Q: A tyrosine sits in a helix at this site on AclJ, a protein from Actinomycetes, near a proline and a phenylalanine. What can a minibinder of 63 residues do with such a surface?

The target sequence is: MSDADSINARTIAEFRANHGQVGGSFAGVPLLLLHTVGARSGAQRINPVMYLPDRERYLVFASKAGSDRNPDWYHNLLAHPDVQIEVGDEILTVHASVLERDERDAAFAEQASRYPGFAGYQNKTERIIPVIALTPTGVPGASTPSPSA

The starting binder is: MKFNHKGIDIEIYFMKIEKNYVVEAPAFFKDGDYITMFLQVPEEKEDKIREIVIKRLEELLSQ

Computed backbone of the complex, before any changes:
Amino acid sequence: MSDADSINARTIAEFRANHGQVGGSFAGVPLLLLHTVGARSGAQRINPVMYLPDRERYLVFASKAGSDRNPDWYHNLLAHPDVQIEVGDEILTVHASVLERDERDAAFAEQASRYPGFAGYQNKTERIIPVIALTPTGVPGASTPSPSA
Amino acid sequence: MKFNHKGIDIEIYFMKIEKNYVVEAPAFFKDGDYITMFLQVPEEKEDKIREIVIKRLEELLSQ
Repeated sequence: MSDADSINARTIAEFRANHGQVGGSFAGVPLLLLHTVGARSGAQRINPVMYLPDRERYLVFASKAGSDRNPDWYHNLLAHPDVQIEVGDEILTVHASVLERDERDAAFAEQASRYPGFAGYQNKTERIIPVIALTPTGVPGASTPSPSA
Repeated sequence: MKFNHKGIDIEIYFMKIEKNYVVEAPAFFKDGDYITMFLQVPEEKEDKIREIVIKRLEELLSQ
């Protein structure tokens, strides 16, 4: 197990033991556990990821700390966009959709205003860092009310 | 700020929000993998942010 895998596993365990709160180092940072299916392997993957709340959606950022490549979970989401997330004590089924440029730019600017590292990440690469909306599906009563016909 | 600690490349980004610094610190390992640490550091310890990040990384690695 790599050092990064070991740290990831510890973060997941703490998240689950503390109702979605990760003490100390992650206090005050909104985190979710993103479940993906490996695009080639089919293996389950779980990553703690910071999110930006947006109405009923959870926005996640494929920053990979400003690397020129997208993180693996981004490719996994493109291949299998109907996944689960853990937020607080809840397990939600969500559909992943990549934001179009105008909406992506607004979301990225909002995230960078809260966490300046994100502006740094964008400055390190010519890649337009994708922003992905995770929209809950299967929530009881989430359908748009039909007008009485 | 950027530096290397025992073969691990670390970057530190921070912003003051109220009485604390919100610190974001990606760490890049030799195998090409990475993690990102998030910390809150009291404003009076601004000059210790680097030391605090290094200590946290070592704690996470030793567990």

A: The site combines rings, charged side chains and backbone groups, spread mostly over helices and loops. Every structure and outcome here is a computed prediction, and none is an experimental measurement. Each candidate is compared with the parent sequence, meaning the best design so far.

Q: What happens when the binder's Tyr34, on its fourth strand, is changed to Asp?

A: The mutation is predicted to strengthen binding greatly. The starting design has no reliable placement on the target, whereas Asp34 lies against the target's Lys64 and forms a salt bridge with it. That pairing of opposite charges plausibly anchors the binder. This candidate becomes the parent sequence.

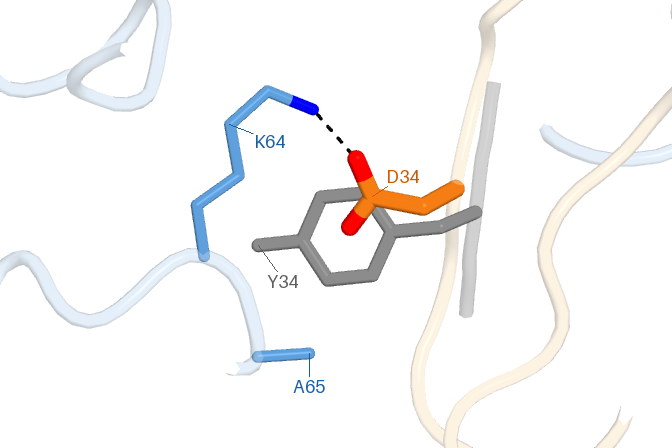
Tyr34 to Asp beside the target's Lys64 and Ala65, with the old side chain in gray, the new one in orange and target residues in blue. Here and below, any dashes link polar atoms that lie close in one sampled model; the text counts only contacts that most of the models share.

Q: What about Met15 to Leu, on the second strand?

A: It ranks lower and is dropped. Met15 rests on the target's Arg114 and Pro116, which the shorter, branched leucine only grazes, so reach may matter here. The binder's Leu60 and Gln63 also lose their packing against the target's Arg10.

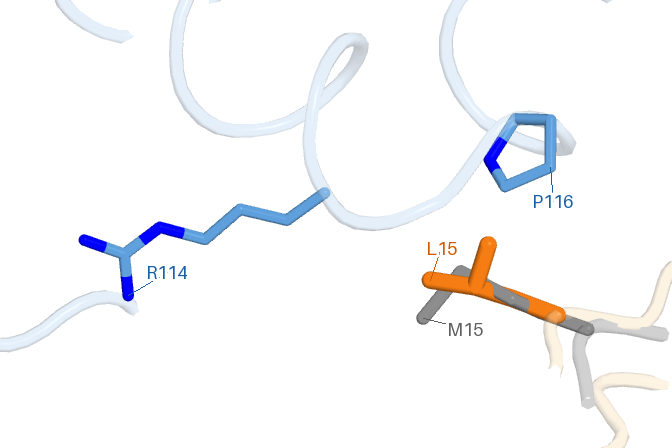
Met15 to Leu, with the target's Arg114 and Pro116.

Q: How do Glu24 to Ala, Phe29 to Tyr and Leu39 to Lys fare together?

A: They are predicted to weaken binding severely, and the candidate has no dependable pose. In the parent sequence, Glu24 packs against and hydrogen-bonds to the target's Tyr121, Phe29 lies on the target's Asp3, Ala4 and Ile7, and Leu39 brushes the target's Gly23. Alanine cannot make that hydrogen bond, but any of the mutations could be responsible. None is kept.

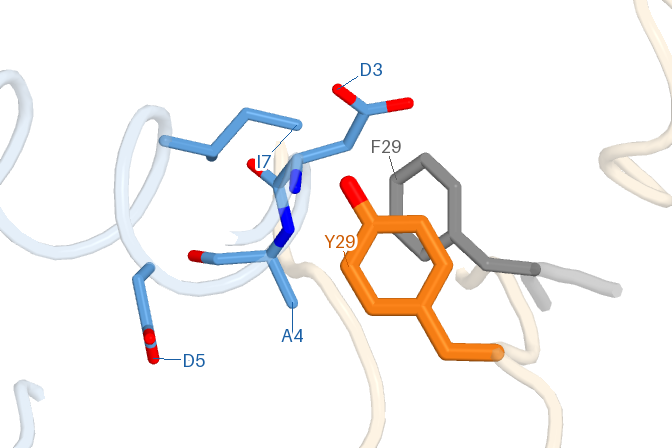
Phe29 to Tyr, laid onto the earlier design's pose, with the target's Asp3, Ala4, Asp5 and Ile7.

Q: And Tyr13 to Phe with Ile35 to Val?

A: This pair underperforms in silico and is set aside. Phe13 keeps the tyrosine's contacts with the target's Gly117 and Tyr121 and adds Ala65, while Val35 touches the same target residues as before, Ala4, Ile7 and Asn8. Those contacts do not explain the decline. Elsewhere, the binder's Gln40 and Glu59 lose hydrogen bonds to the target, which may contribute.

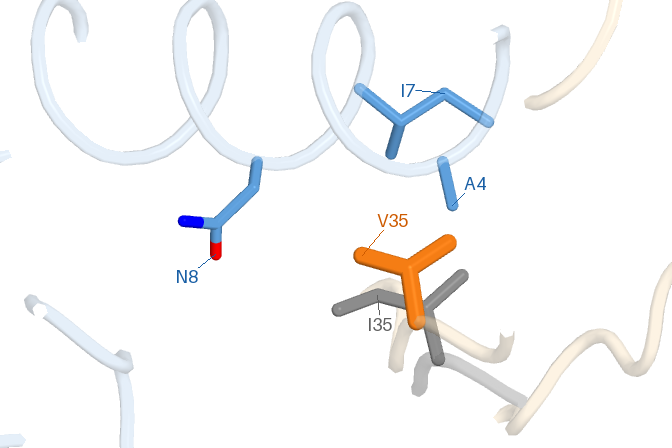
Ile35 to Val, with the target's Ala4, Ile7 and Asn8.

Q: What comes of Met15 to Arg with Glu24 to Gln?

A: The candidate is predicted to bind more tightly, and it becomes the parent sequence. The pose shifts. Arg15 keeps the contact with the target's Pro116, gives up Arg114, and hydrogen-bonds to the backbone of the target's Ala112 and Ser113.

On the third strand, Gln24 keeps glutamate's hold on the target's Tyr121, adds packing against Pro116, Gly117 and Phe118, and hydrogen-bonds to the Gly117 backbone. Arginine and glutamine can both donate hydrogen bonds to backbone carbonyls, which probably suits this stretch, though the credit cannot be divided between them.

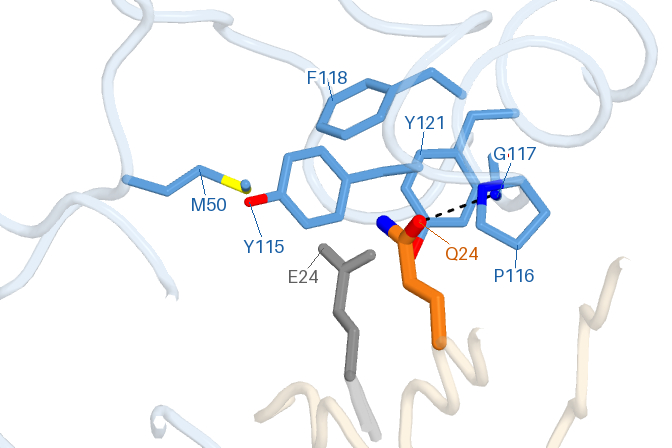
Glu24 to Gln, with the target's Tyr115, Pro116, Gly117, Phe118 and Tyr121.

Q: Does His5 to Tyr, on the first strand, matter?

A: It ranks about level, so the parent sequence stays. Neither side chain has a lasting contact with the target. The binder's Arg56 picks up packing against the target's Ser25, with no evident benefit.

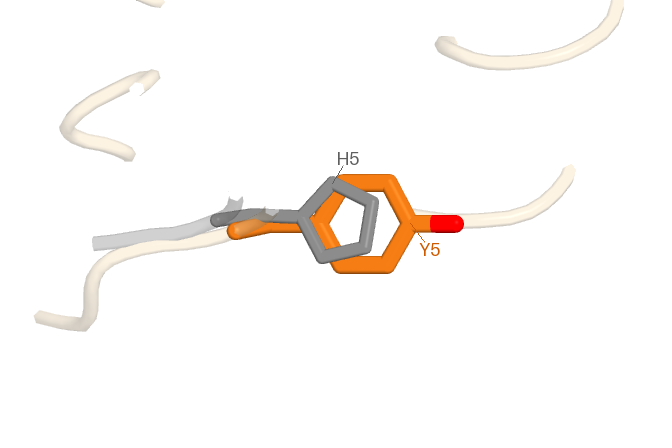
His5 to Tyr, with no target residue close enough to draw.

Q: What of Glu18 to Lys, in a loop, with Glu46 to Arg, in the helix?

A: Together they are expected to hurt, and they are not adopted. Neither position holds the target before or after, so direct contacts offer no explanation. The effect may be indirect, since the binder's Val22 and Gln24 come away from the target's Pro116, and its Tyr13 from the target's Gly120.

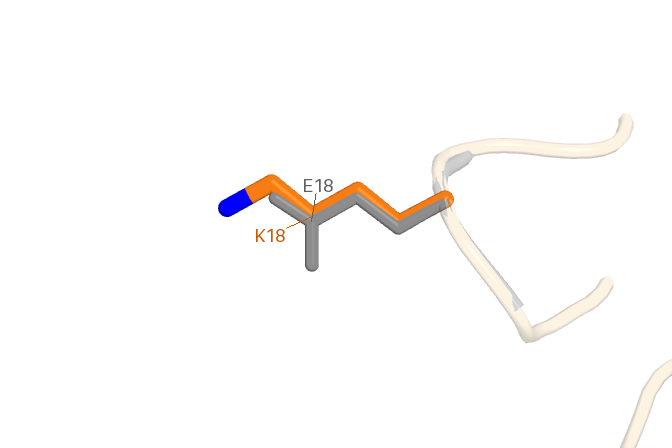
Glu18 to Lys, with the old binder laid onto the new pose and no target residue close enough to draw.

Q: What does Gln24 to Thr do on its own?

A: It ranks far lower, and glutamine stays. Threonine makes a hydrogen bond to the backbone of the target's Pro116, but loses glutamine's packing and its bonds to Gly117 and Tyr121. The binder's Tyr13 and Pro26 also leave the target's Tyr121. A short, branched side chain seems unable to span this patch, even though it is polar.

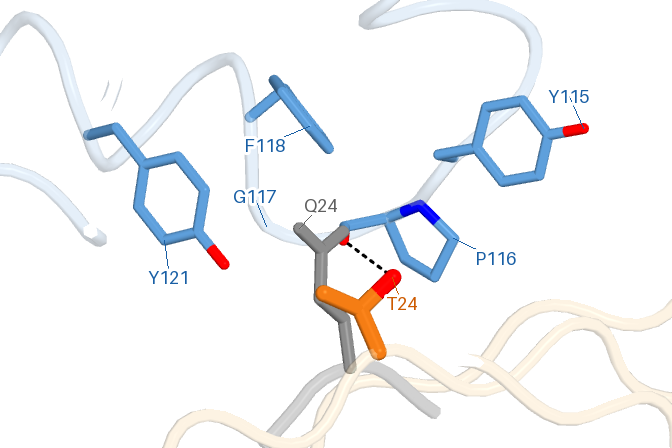
Gln24 to Thr, with the target's Pro116, Gly117, Phe118 and Tyr121.

Q: And Arg15 to Trp?

A: Predicted binding is much weaker, so arginine is retained. Tryptophan lies against the target's Tyr115 and Pro116 and bonds to the Arg114 backbone, but the bonds to Ala112 and Ser113 are gone. The pose shifts, and the binder's Tyr13 and Val22 lose the target's Pro116. A bulky, rigid ring appears to be a poor substitute for a long, flexible hydrogen-bond donor.

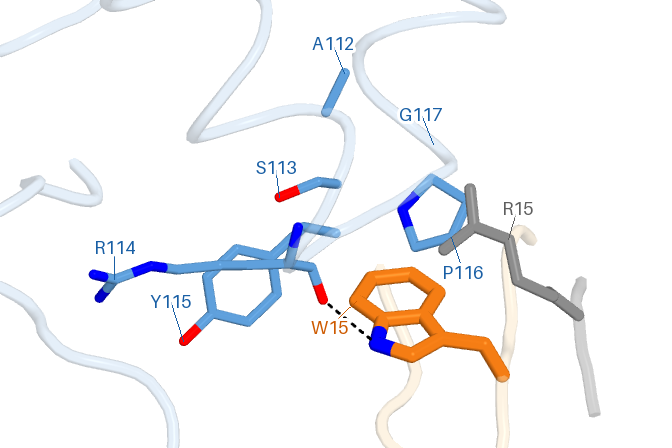
Arg15 to Trp, with the target's Ala112, Ser113, Arg114, Tyr115 and Pro116.

Q: How does the candidate with Ile17 to Lys, Glu18 to Lys and Ala27 to Val compare?

A: It outperforms the parent sequence in silico and takes its place, carrying all three mutations forward. None of these positions has a persistent target contact, before or after, so the interface does not explain the gain. Valine generally favors strands, and the lysines make the binder more positive, but whether either matters here is unknown.

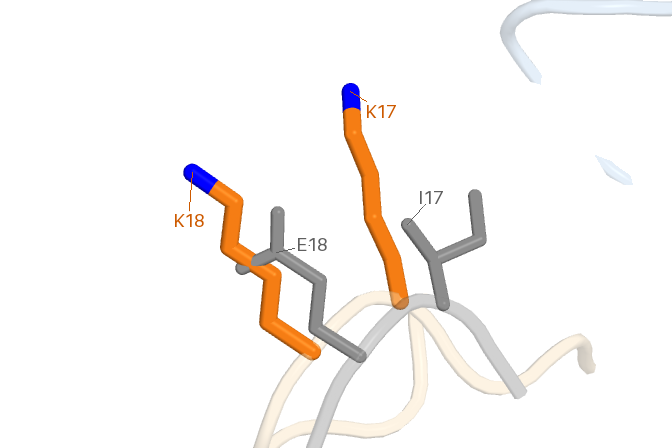
Ile17 to Lys and Glu18 to Lys, with no target residue close enough to draw.

Q: What about His5 to Tyr combined with Lys45 to Glu and Glu46 to Arg?

A: Predicted binding is essentially unchanged, and none is adopted. These positions, on the first strand, in a loop and in the helix, make no regular contact with the target in either form.

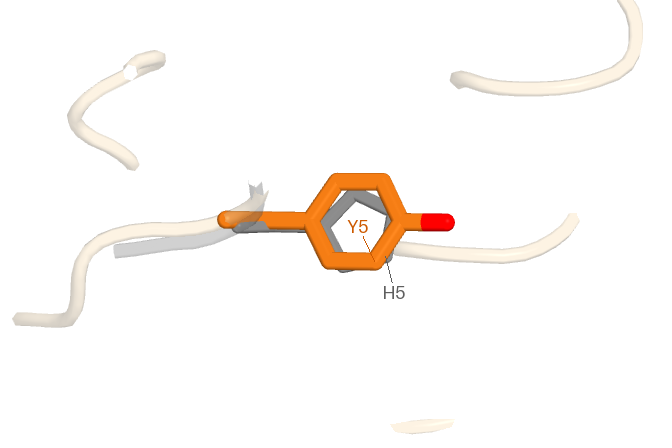
His5 to Tyr, with no target residue within drawing range.

Q: And Glu46 to Arg with Glu59 to Lys?

A: The pair is expected neither to help nor to hurt, so the parent sequence stands. Both are helix positions with no sustained hold on the target, before or after. Making the binder more positive is evidently not enough in itself.

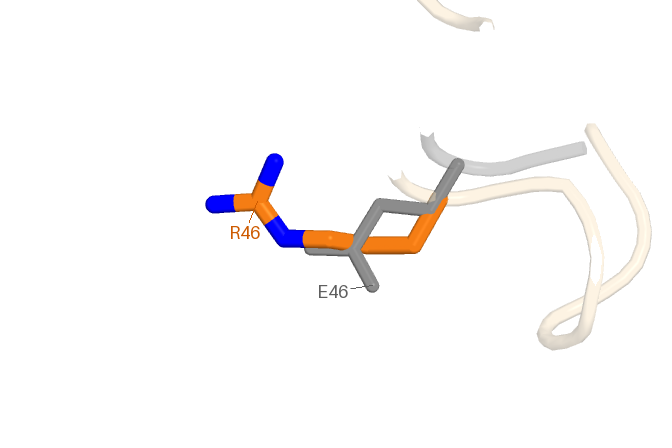
Glu46 to Arg, with no target residue near enough to show.

Q: What happens with Met37 to Ala, on the fourth strand?

A: It underperforms badly in silico and is discarded. Met37 rests against the target's Ser25, which alanine no longer reaches. The losses extend further: the binder's Arg15 drops its bond to the target's Ala112, and its Val22 and Gln24 leave the target's Pro116. Methionine's modest contact may therefore help seat the whole sheet.

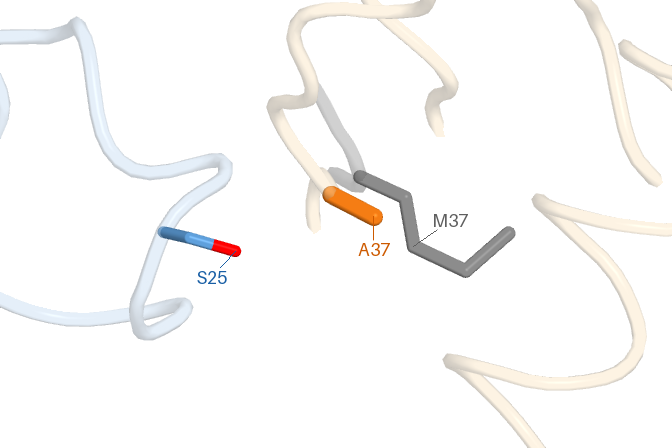
Met37 to Ala, with the target's Ser25.

Q: How does His5 to Tyr alone fare in the current parent sequence?

A: The ranking hardly moves, and histidine remains. As before, neither ring settles against the target.

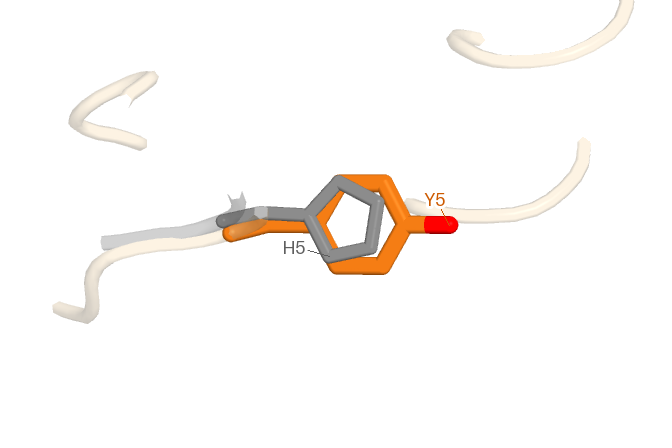
His5 to Tyr, with no target residue close enough to appear.

Q: What about Leu39 to Phe with Lys45 to Glu?

A: This candidate performs about equally in silico and is not carried forward. The larger ring at position 39, on the fourth strand, finds no stable partner on the target, just as leucine has none in this pose. Loop position 45 likewise stays out of the interface.

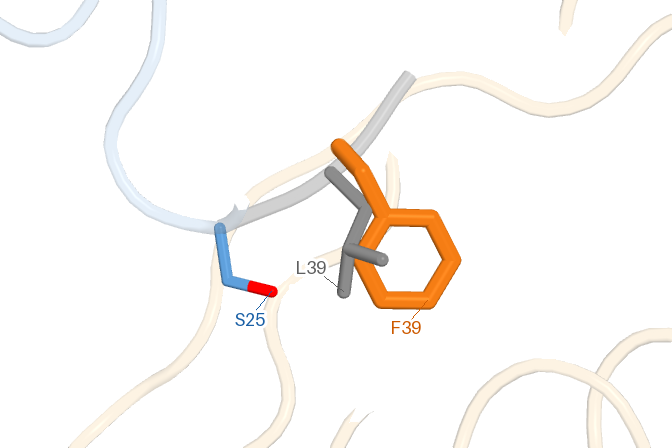
Leu39 to Phe, with the target's Ser25.

Q: What is the result of Arg15 to Ser with Val22 to Phe?

A: The candidate is predicted to bind far more weakly, and both mutations are dropped. Serine keeps none of arginine's contacts. Phe22 touches the target's Tyr115 as well as valine's partner Pro116, but the pose shifts and the binder's Gln24 loses the target's Pro116 and Phe118. Lost reach at position 15 would fit the earlier candidates, although extra bulk at 22 could also be the cause.

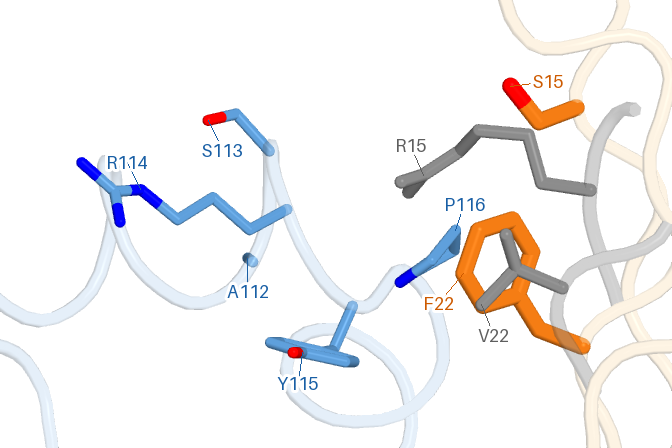
Arg15 to Ser and Val22 to Phe, with the target's Ala112, Ser113, Tyr115 and Pro116.

Q: And Phe28 to Tyr, Asp34 to Asn and Arg56 to Glu together?

A: They rank lower, leaving the parent sequence in place. Tyr28 keeps its packing on the target's Ala65 and adds hydrogen bonds to that residue's backbone and to Lys124. However, neutral Asn34 gives up the salt bridge and only skims the target's Lys64 and Ala65. Glu56 makes just glancing contact where arginine packs against the target's Gly24 and bonds to Ser25. The losses seem to outweigh the new bonds, but no mutation is isolated.

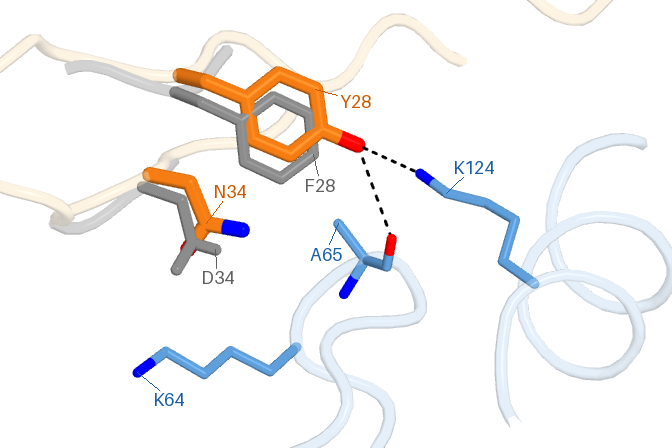
Phe28 to Tyr and Asp34 to Asn, with the target's Lys64, Ala65 and Lys124.

Q: What about Pro26 to Leu, Asp33 to Tyr and Met37 to Leu?

A: These are expected to hurt greatly, with no trustworthy pose remaining, and none is kept. In the parent sequence, Pro26 sits against the target's Ala65 and Tyr121, and Met37 against its Ser25. Asp33 bonds to the target's Ser2 and packs against Ala4, although it lies near the like-charged Asp5. Removing that possible repulsion does not rescue the combination, and the blame cannot be assigned.

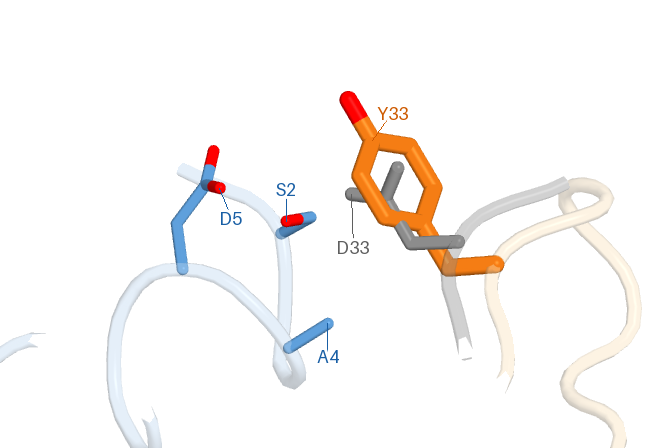
Asp33 to Tyr, with the target's Ser2, Ala4 and Asp5.

Q: How do Gln24 to Thr, Met37 to Leu and Leu60 to Ile fare?

A: The candidate ranks much lower, cannot be placed on the target with confidence, and is dropped. It replaces the glutamine on the target's Pro116 to Tyr121 patch, the methionine on Ser25, and the helix leucine that packs against the target's Ile7 and bonds through its backbone to Arg10. Threonine at 24 is already very damaging alone, so little can be concluded about the other mutations.

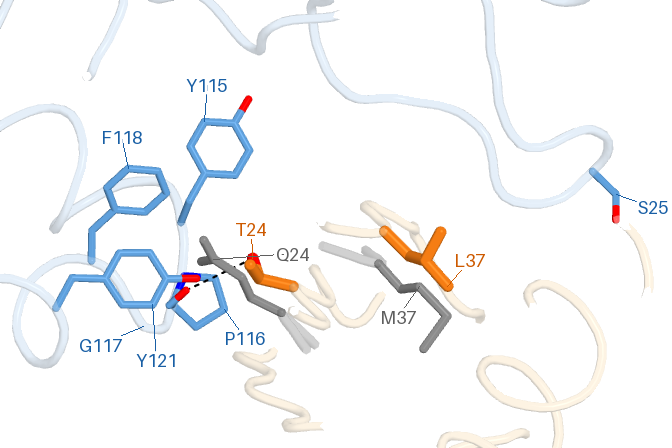
Gln24 to Thr and Met37 to Leu, with the target's Ser25, Pro116, Gly117, Phe118 and Tyr121.

Q: Which design is best overall?

A: It is the one carrying Tyr34 to Asp, Met15 to Arg, Glu24 to Gln, Ile17 to Lys, Glu18 to Lys and Ala27 to Val. It ranks far above the start and has a confidently predicted interface.

Its sequence is: MKFNHKGIDIEIYFRKKKKNYVVQAPVFFKDGDDITMFLQVPEEKEDKIREIVIKRLEELLSQ

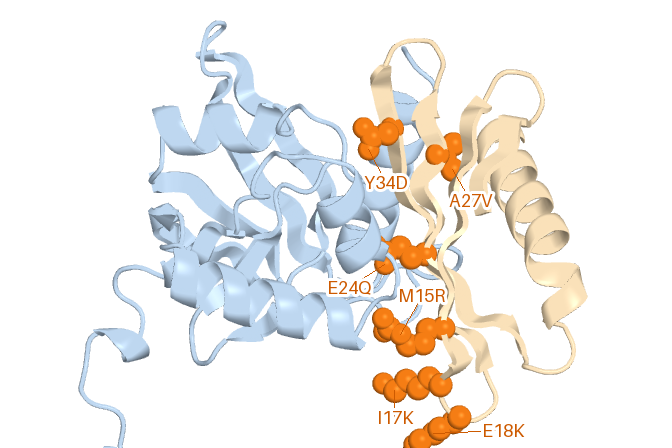
The whole final complex, with the target in pale blue, the binder in pale orange and the side chains that differ from the start as orange spheres.

Q: What does this target want from a binder?

A: The predictions favor an acidic residue at binder position 34, facing the target's Lys64. They also favor long hydrogen-bond donors along the target's stretch from Ala112 to Tyr121: arginine at 15 for the backbone of Ala112 and Ser113, and glutamine at 24 for Gly117 and Tyr121. Methionine is favored at 37, against the target's Ser25.

Other contacts surround these, though their individual worth is untested. The binder's Tyr13, Val22 and Pro26 pack around the target's Pro116 and Tyr121, and its Glu11 pairs with the target's Lys124. The binder's Phe38 makes a backbone hydrogen bond with the target's Ser25 and lays its ring against the target's Phe26, Val29, Met50 and Tyr115. The binder's Phe29, Ile35 and Leu60 cover the target's helix around Ala4 and Ile7.

The predictions argue against shortening the side chains at 24 or 37, against leucine or tryptophan at 15, and probably against removing the charge at 34. Mutations at 5, 45 and 59 appear to matter little, while other changes away from the interface can move the ranking either way.